The target is an addiction module toxin of the HicA family, possibly a single domain of it: MPQLPILSGAEVVKTLERGGYRIVRQRGSHIRLASPARPQWPVTVPRHKTIGRGLLRKIIQDAELSVEEFLDLLQK

The starting antibody Fv, with its heavy and light chains each numbered sequentially, is: VH: EVQLVQSGAEVKKPGSSVKVSCKASGGTLDDIFFSWVRQAPGQGLEWMGAIFQGAGAANYAQKFQGRVTITADESTSTAYMELSSLRSEDTAVYYCARMEEESEGKEYWGQGTLVTVSS VL: NFMLTQPHSVSESPGKTVTISCTRSSGGISKSRRQWYQQRPGSAPTTVIYEKRKQPSGVPDRFSGSIDSSSNSASLTISGLKTEDEADYYCQSSSMIFSFLVFGGGTKLTVL

The structures and binding effects described here, however plausible, are predictions rather than measurements.

If light Met96Ile and light Ile97Leu were the only differences from the starting design, would predicted binding remain the same? No, it would decrease. In CDR-L3, Met96 lies against target Ala37, Arg38 and Glu64, whereas isoleucine meets target Tyr21, Ser35 and Arg38. Light Leu97 keeps the contacts with target Glu69 and Leu73. Heavy Asn59 and light Ser99 lose hydrogen bonds to the target backbone, suggesting that the pair unsettles its neighbours. The starting design stays.

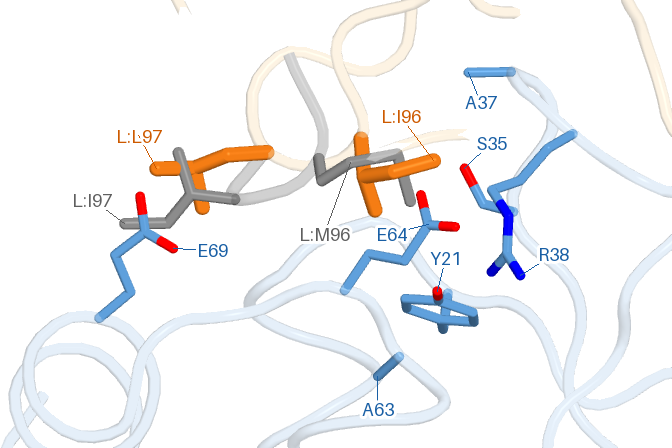
Light Met96Ile and Ile97Leu near target Arg38, Glu64 and Glu69, with old side chains gray, new ones orange and target residues blue. Each close-up shows one of several predicted models, with close polar atoms joined by dashes; the description keeps to bonds found in a majority of the models.

Do heavy Phe33Thr and heavy Ala55Met raise predicted binding? They don't; they lower it sharply. Phe33, in CDR-H1, covers target Ala34, Ser35 and Pro36, while Ala55, in CDR-H2, only grazes target Ile23. The variant has no reliable pose. Losing the broad ring is a plausible cause, though this trial cannot separate the mutations.

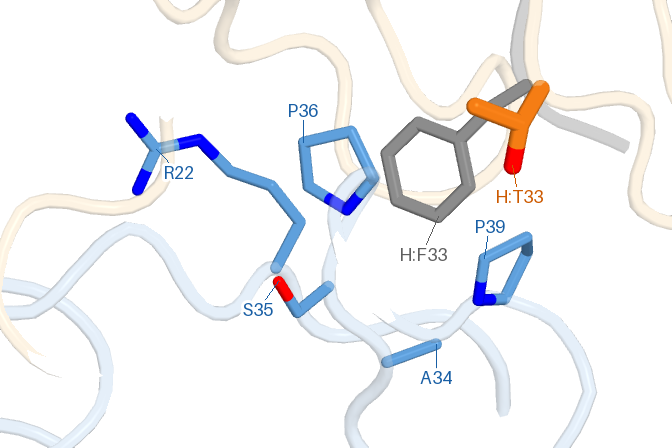
Heavy Phe33Thr laid onto the earlier pose, beside target Ala34, Ser35 and Pro36.

Does light Ser99Leu disrupt association with the target? Yes, predicted association is severely disrupted. This CDR-L3 serine hydrogen-bonds to target Ser35 and the Gly19 backbone, and nestles against target Gly20 and Pro36. Leucine is bulkier and lacks a hydroxyl, so it probably fits this polar niche badly, although its own contacts are uncertain.

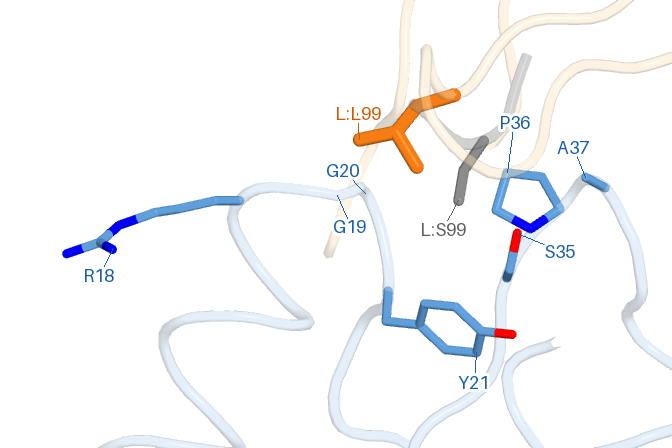
Light Ser99Leu laid onto the earlier pose, among target Gly19, Gly20, Ser35 and Pro36.

What would you expect heavy Glu101Trp with light Ile97Gln to do to binding strength? The prediction is that they weaken it greatly, and no dependable pose emerges. Glu101, in CDR-H3, forms a salt bridge with target Arg32 and touches target Gln40; light Ile97 rests on target Glu69 and Leu73. A bulky ring in place of the acid, a polar amide beside the target's leucine, or both could be responsible.

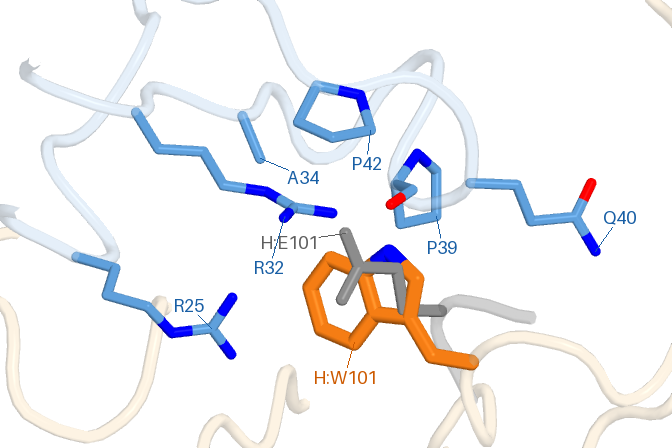
Heavy Glu101Trp laid onto the earlier pose, near target Arg32, Gln40 and Pro42.

What is the verdict on heavy Phe33Asp with heavy Gly105Asp: tighter, looser or the same binding? Far looser, by prediction. Gly105, in CDR-H3, has no steady target contact, so suspicion falls on heavy position 33, where a charge replaces the ring over target Ala34 to Pro36. Burying an unpaired carboxylate is generally costly, but the modelled complex is too uncertain to confirm this.

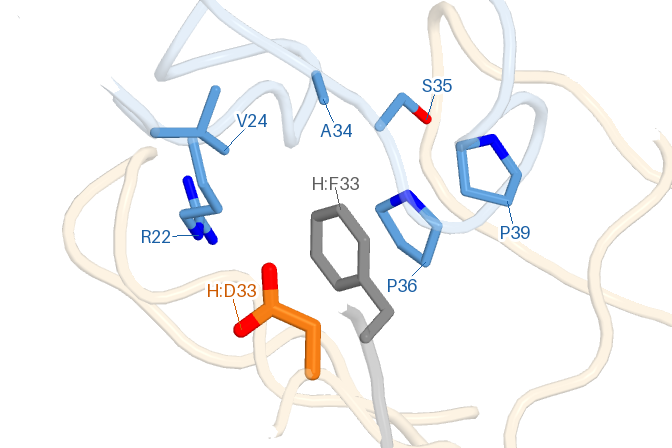
Heavy Phe33Asp laid onto the earlier pose, facing target Ala34, Ser35 and Pro36.

If only heavy Phe33Pro and heavy Ser103Thr were introduced, would predicted binding remain the same? No, it would fall steeply, leaving no trustworthy pose. Ser103, in CDR-H3, makes no consistent contact. Proline is nonpolar, but it covers less surface than phenylalanine and constrains the backbone. Although each comes with a second mutation, the threonine, aspartate and proline variants together suggest that heavy position 33 needs a large ring.

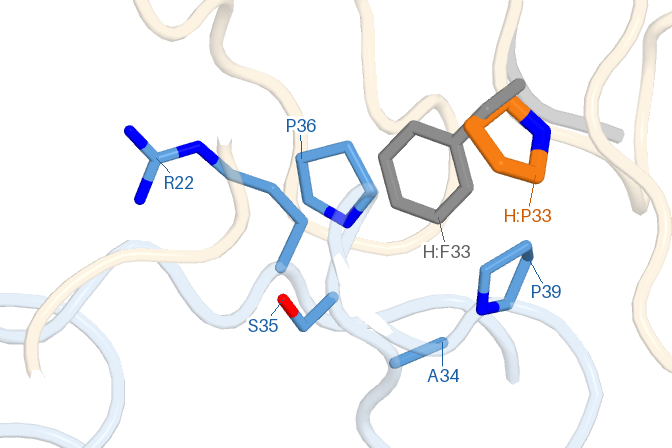
Heavy Phe33Pro laid onto the earlier pose, near target Ala34, Pro36 and Pro39.

Do light Glu51Trp and light Ser94Lys raise predicted binding? They don't; they lower it greatly. Glu51, in CDR-L2, brushes target Gln40 and Trp41, and Ser94, in CDR-L3, sits against target Ala37. Both replacements add bulk, and lysine brings positive charge near target Arg38. Crowding or repulsion is possible, but the variant cannot be placed with confidence.

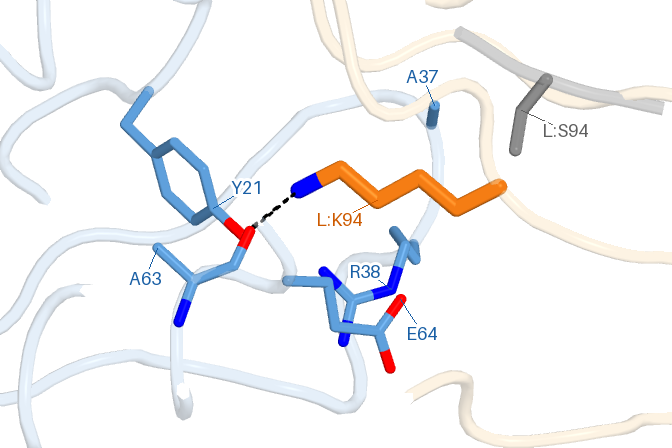
Light Ser94Lys with target Ala37, Arg38 and Glu64.

Does light Ser95Asp disrupt association? No, predicted association is promoted, and this becomes the best design so far. Either residue only skims target Ala37 from CDR-L3, so direct contact does not explain the gain. Elsewhere, light Lys31 gains a salt bridge with target Glu69, and heavy Met99 reaches target Pro39. The aspartate may act by positioning nearby loops.

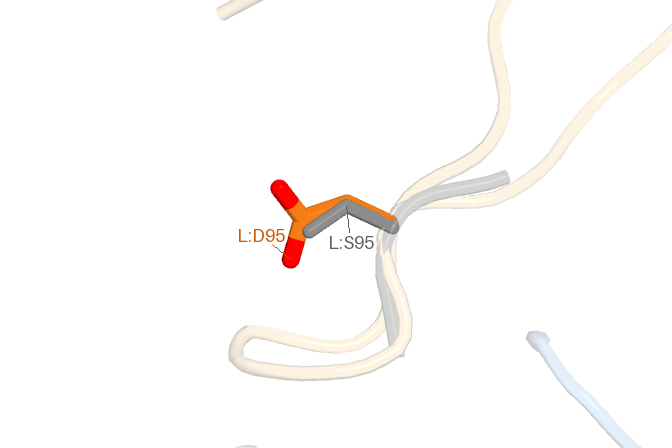
Light Ser95Asp, with no target residue close enough to be drawn.

What, if anything, should heavy Phe52His with heavy Glu101Val do to binding? They are predicted to strengthen it, and both are carried forward. In the design entering this trial, Phe52 in CDR-H2 spans target Val24, Ala34, Ser35, Pro36 and Pro39. Histidine keeps only Val24, while heavy Phe33 takes up Ala34 and Ser35, and heavy Ala50 takes up Pro36. Heavy Val101 retains contact with target Pro42 but gives up the salt bridge to target Arg32, and the light Lys31 bridge also disappears. Better shared packing may outweigh those losses, though neither mutation can be credited alone.

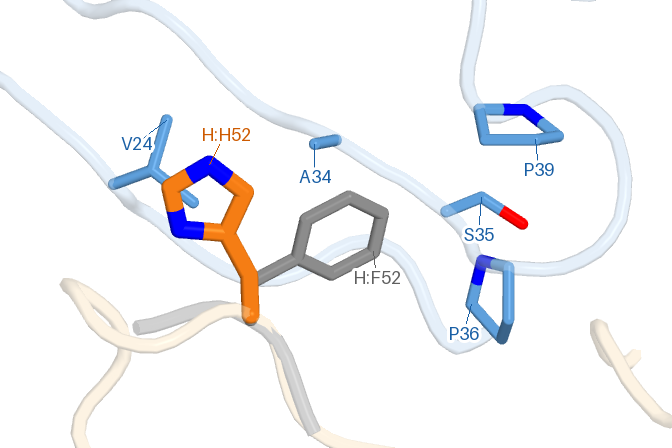
Heavy Phe52His beside target Val24, Ala34 and Pro36.

Is binding tighter, looser or the same with light Leu101Trp? About the same, as computed. This CDR-L3 leucine leans on target Pro36, whereas tryptophan hydrogen-bonds to that residue's backbone. One interaction seems to compensate for the other, and leucine stays.

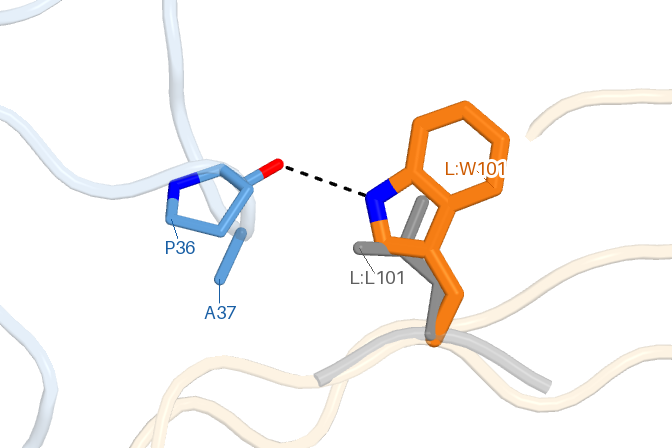
Light Leu101Trp next to target Pro36 and Ala37.

If heavy Ala58Thr and light Ser99Ala were the only differences from the best design so far, would predicted binding hold steady? No, it would decrease. Thr58, in CDR-H2, gains a backbone hydrogen bond to target Arg22. Light Ala99 still touches target Gly20 but loses the hydrogen bonds to target Gly19 and Ser35 and the contact with Pro36. Since both small alanine and large leucine accompany a decline, the missing hydroxyl is a likely cause.

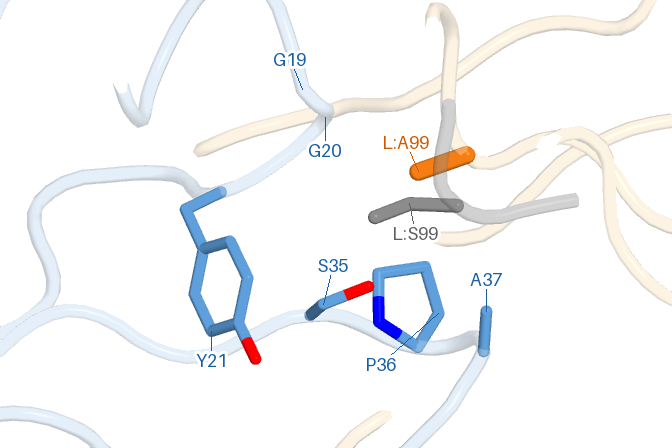
Light Ser99Ala among target Gly19, Gly20, Ser35 and Pro36.

Does heavy Asn59Gln raise predicted binding? It doesn't; it lowers it. Both amides lie against target Pro36 from CDR-H2, but asparagine hydrogen-bonds to the backbone of target Gly20, while glutamine bonds to target Arg22 instead. The extra methylene apparently carries the amide away from its better partner.

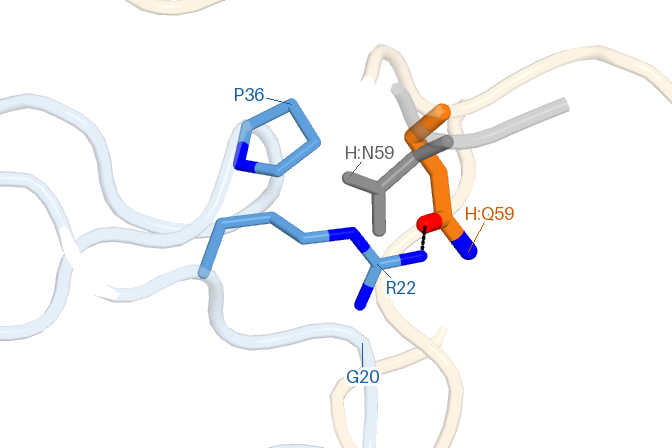
Heavy Asn59Gln with target Gly20, Arg22 and Pro36.

Does light Phe98Asn disrupt association? No, predicted association is essentially unaffected. The CDR-L3 ring rests on target Leu73, whereas asparagine makes only glancing contact with target Gly19, Gly20 and Lys76. New packing of light Glu51 against target Trp41 and light Met96 against target Ala37 may offset the loss. Phenylalanine is retained.

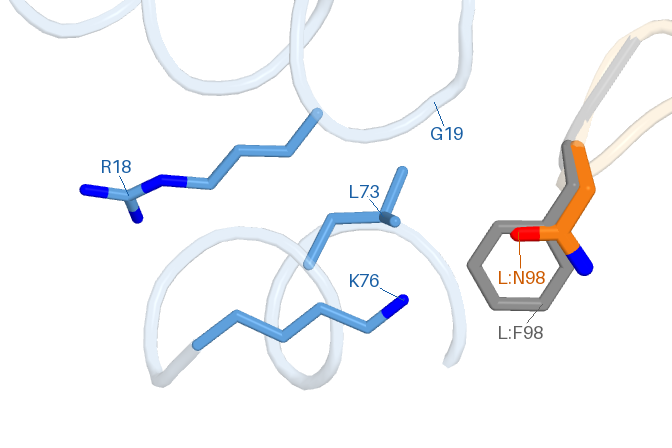
Light Phe98Asn near target Gly19, Leu73 and Lys76.

What would you expect heavy Ala57Trp with heavy Gly105Tyr to do to binding? They are predicted to weaken it greatly. The original residues scarcely reach the target. Trp57, in CDR-H2, spreads over target Arg22, Val24, Ala34 and Pro36, and heavy Tyr105 meets target Trp41. However, the pose shifts: heavy Ala50 leaves target Pro36, and heavy Asn59 loses its bond to target Gly20. The added bulk seems to buy new contacts at the expense of a better overall fit.

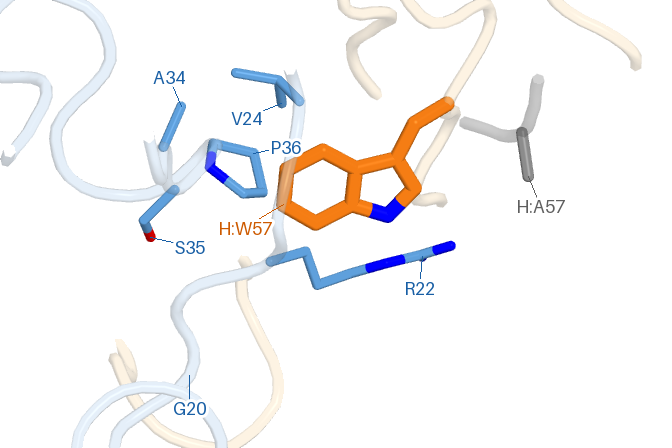
Heavy Ala57Trp near target Arg22, Val24 and Pro36, with the old binder laid onto the new pose.

What is the verdict on heavy Phe33Trp with light Ile97Tyr: tighter, looser or the same? Tighter, by prediction, and both join the best design so far. Tryptophan covers target Ala34, Ser35, Pro36 and Pro39, as phenylalanine does, with a broader ring. Tyrosine preserves packing against target Glu69 and Leu73 and adds a backbone-to-backbone hydrogen bond with target Gly20. Some contacts elsewhere come and go, including the loss of heavy Val101 from target Pro42. Either aromatic residue, or both, may supply the gain.

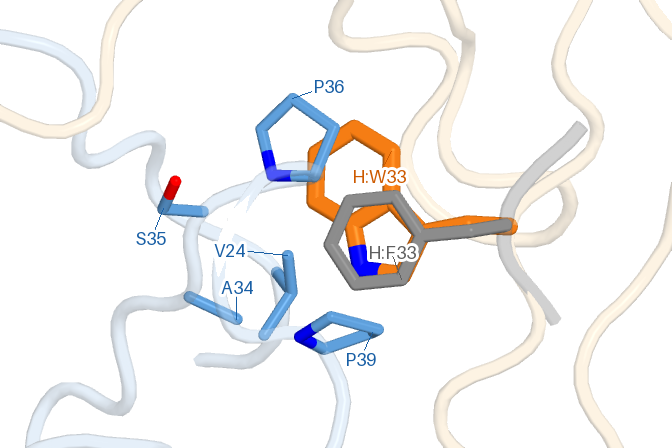
Heavy Phe33Trp over target Ala34, Ser35, Pro36 and Pro39.

If heavy Ala58Thr were the only difference from the best design so far, would predicted binding remain the same? Yes, roughly, so alanine stays. A faint contact with target Arg22 again becomes a backbone hydrogen bond, but heavy Trp33 loses target Pro39, and light Arg33 loses its bond to the target Ala37 backbone. This neutral result points to light Ser99Ala as the liability in the earlier pairing, although the surrounding design now differs.

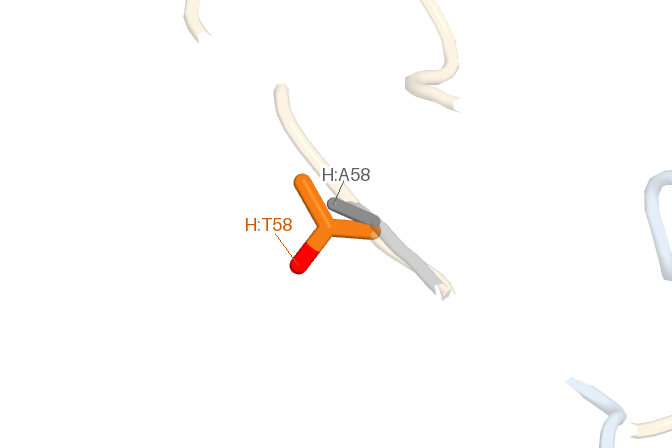
Heavy Ala58Thr, with no target residue near enough to appear.

Does heavy Ala55Ser raise predicted binding? It doesn't; binding is about flat. Both small side chains sit against target Val24, and the hydroxyl finds no hydrogen-bond partner on the target. The mutation is not kept.

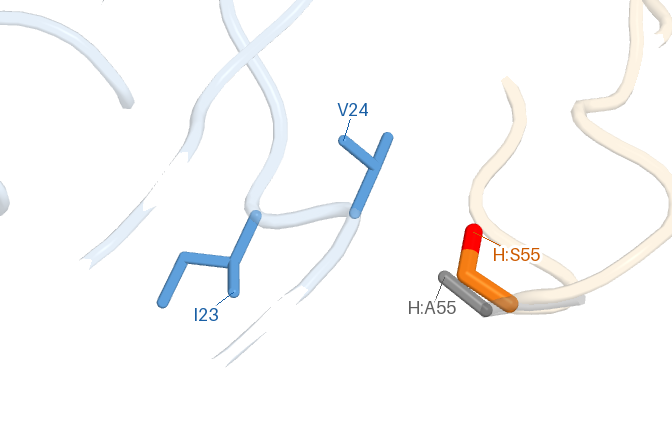
Heavy Ala55Ser beside target Ile23 and Val24.

The best design overall carries heavy Phe33Trp, Phe52His and Glu101Val with light Ser95Asp and Ile97Tyr. It has a confidently modelled interface and is predicted to bind far better than the starting design. Its sequence is: VH: EVQLVQSGAEVKKPGSSVKVSCKASGGTLDDIWFSWVRQAPGQGLEWMGAIHQGAGAANYAQKFQGRVTITADESTSTAYMELSSLRSEDTAVYYCARMEVESEGKEYWGQGTLVTVSS VL: NFMLTQPHSVSESPGKTVTISCTRSSGGISKSRRQWYQQRPGSAPTTVIYEKRKQPSGVPDRFSGSIDSSSNSASLTISGLKTEDEADYYCQSSDMYFSFLVFGGGTKLTVL

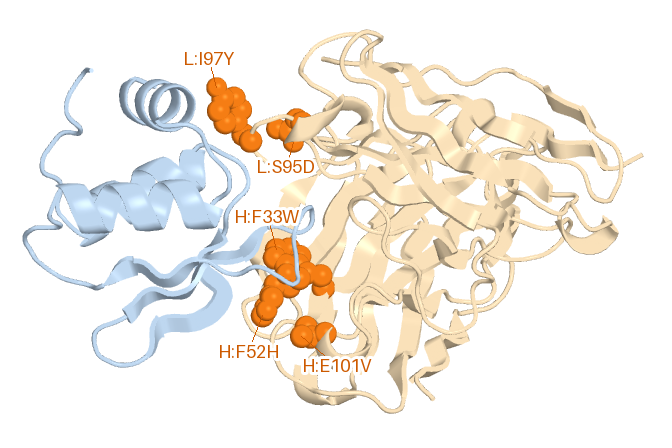
The final complex, with the target pale blue, the binder pale orange and side chains that differ from the start as orange spheres.

The predictions favor a binder that covers the target stretch from Ala34 to Pro39 with a large aromatic residue at heavy position 33, supported by heavy Ala50 and Met99, with heavy His52 on nearby target Val24. They also favor short polar side chains facing the target backbone around Gly19 and Gly20: asparagine at heavy 59 and serine at light 99. Tyrosine at light 97, tested alongside heavy Trp33, suits target Glu69 and Leu73, and aspartate at light 95 helps, apparently indirectly.

In the final model, heavy Asp31 forms salt bridges with target Arg25 and Arg32, and light Lys31 with target Glu69, though neither binder position is varied; the acid at heavy 101 appears dispensable. Light Phe98 ends up against target Tyr21, Ala37, Arg38, Glu64 and Leu65, so its earlier tolerance of asparagine may no longer apply. The predictions disfavor small residues at heavy 33, a longer amide at heavy 59 and loss of the hydroxyl at light 99. They also disfavor the paired bulky replacements at heavy 57 and 105 and at light 51 and 94.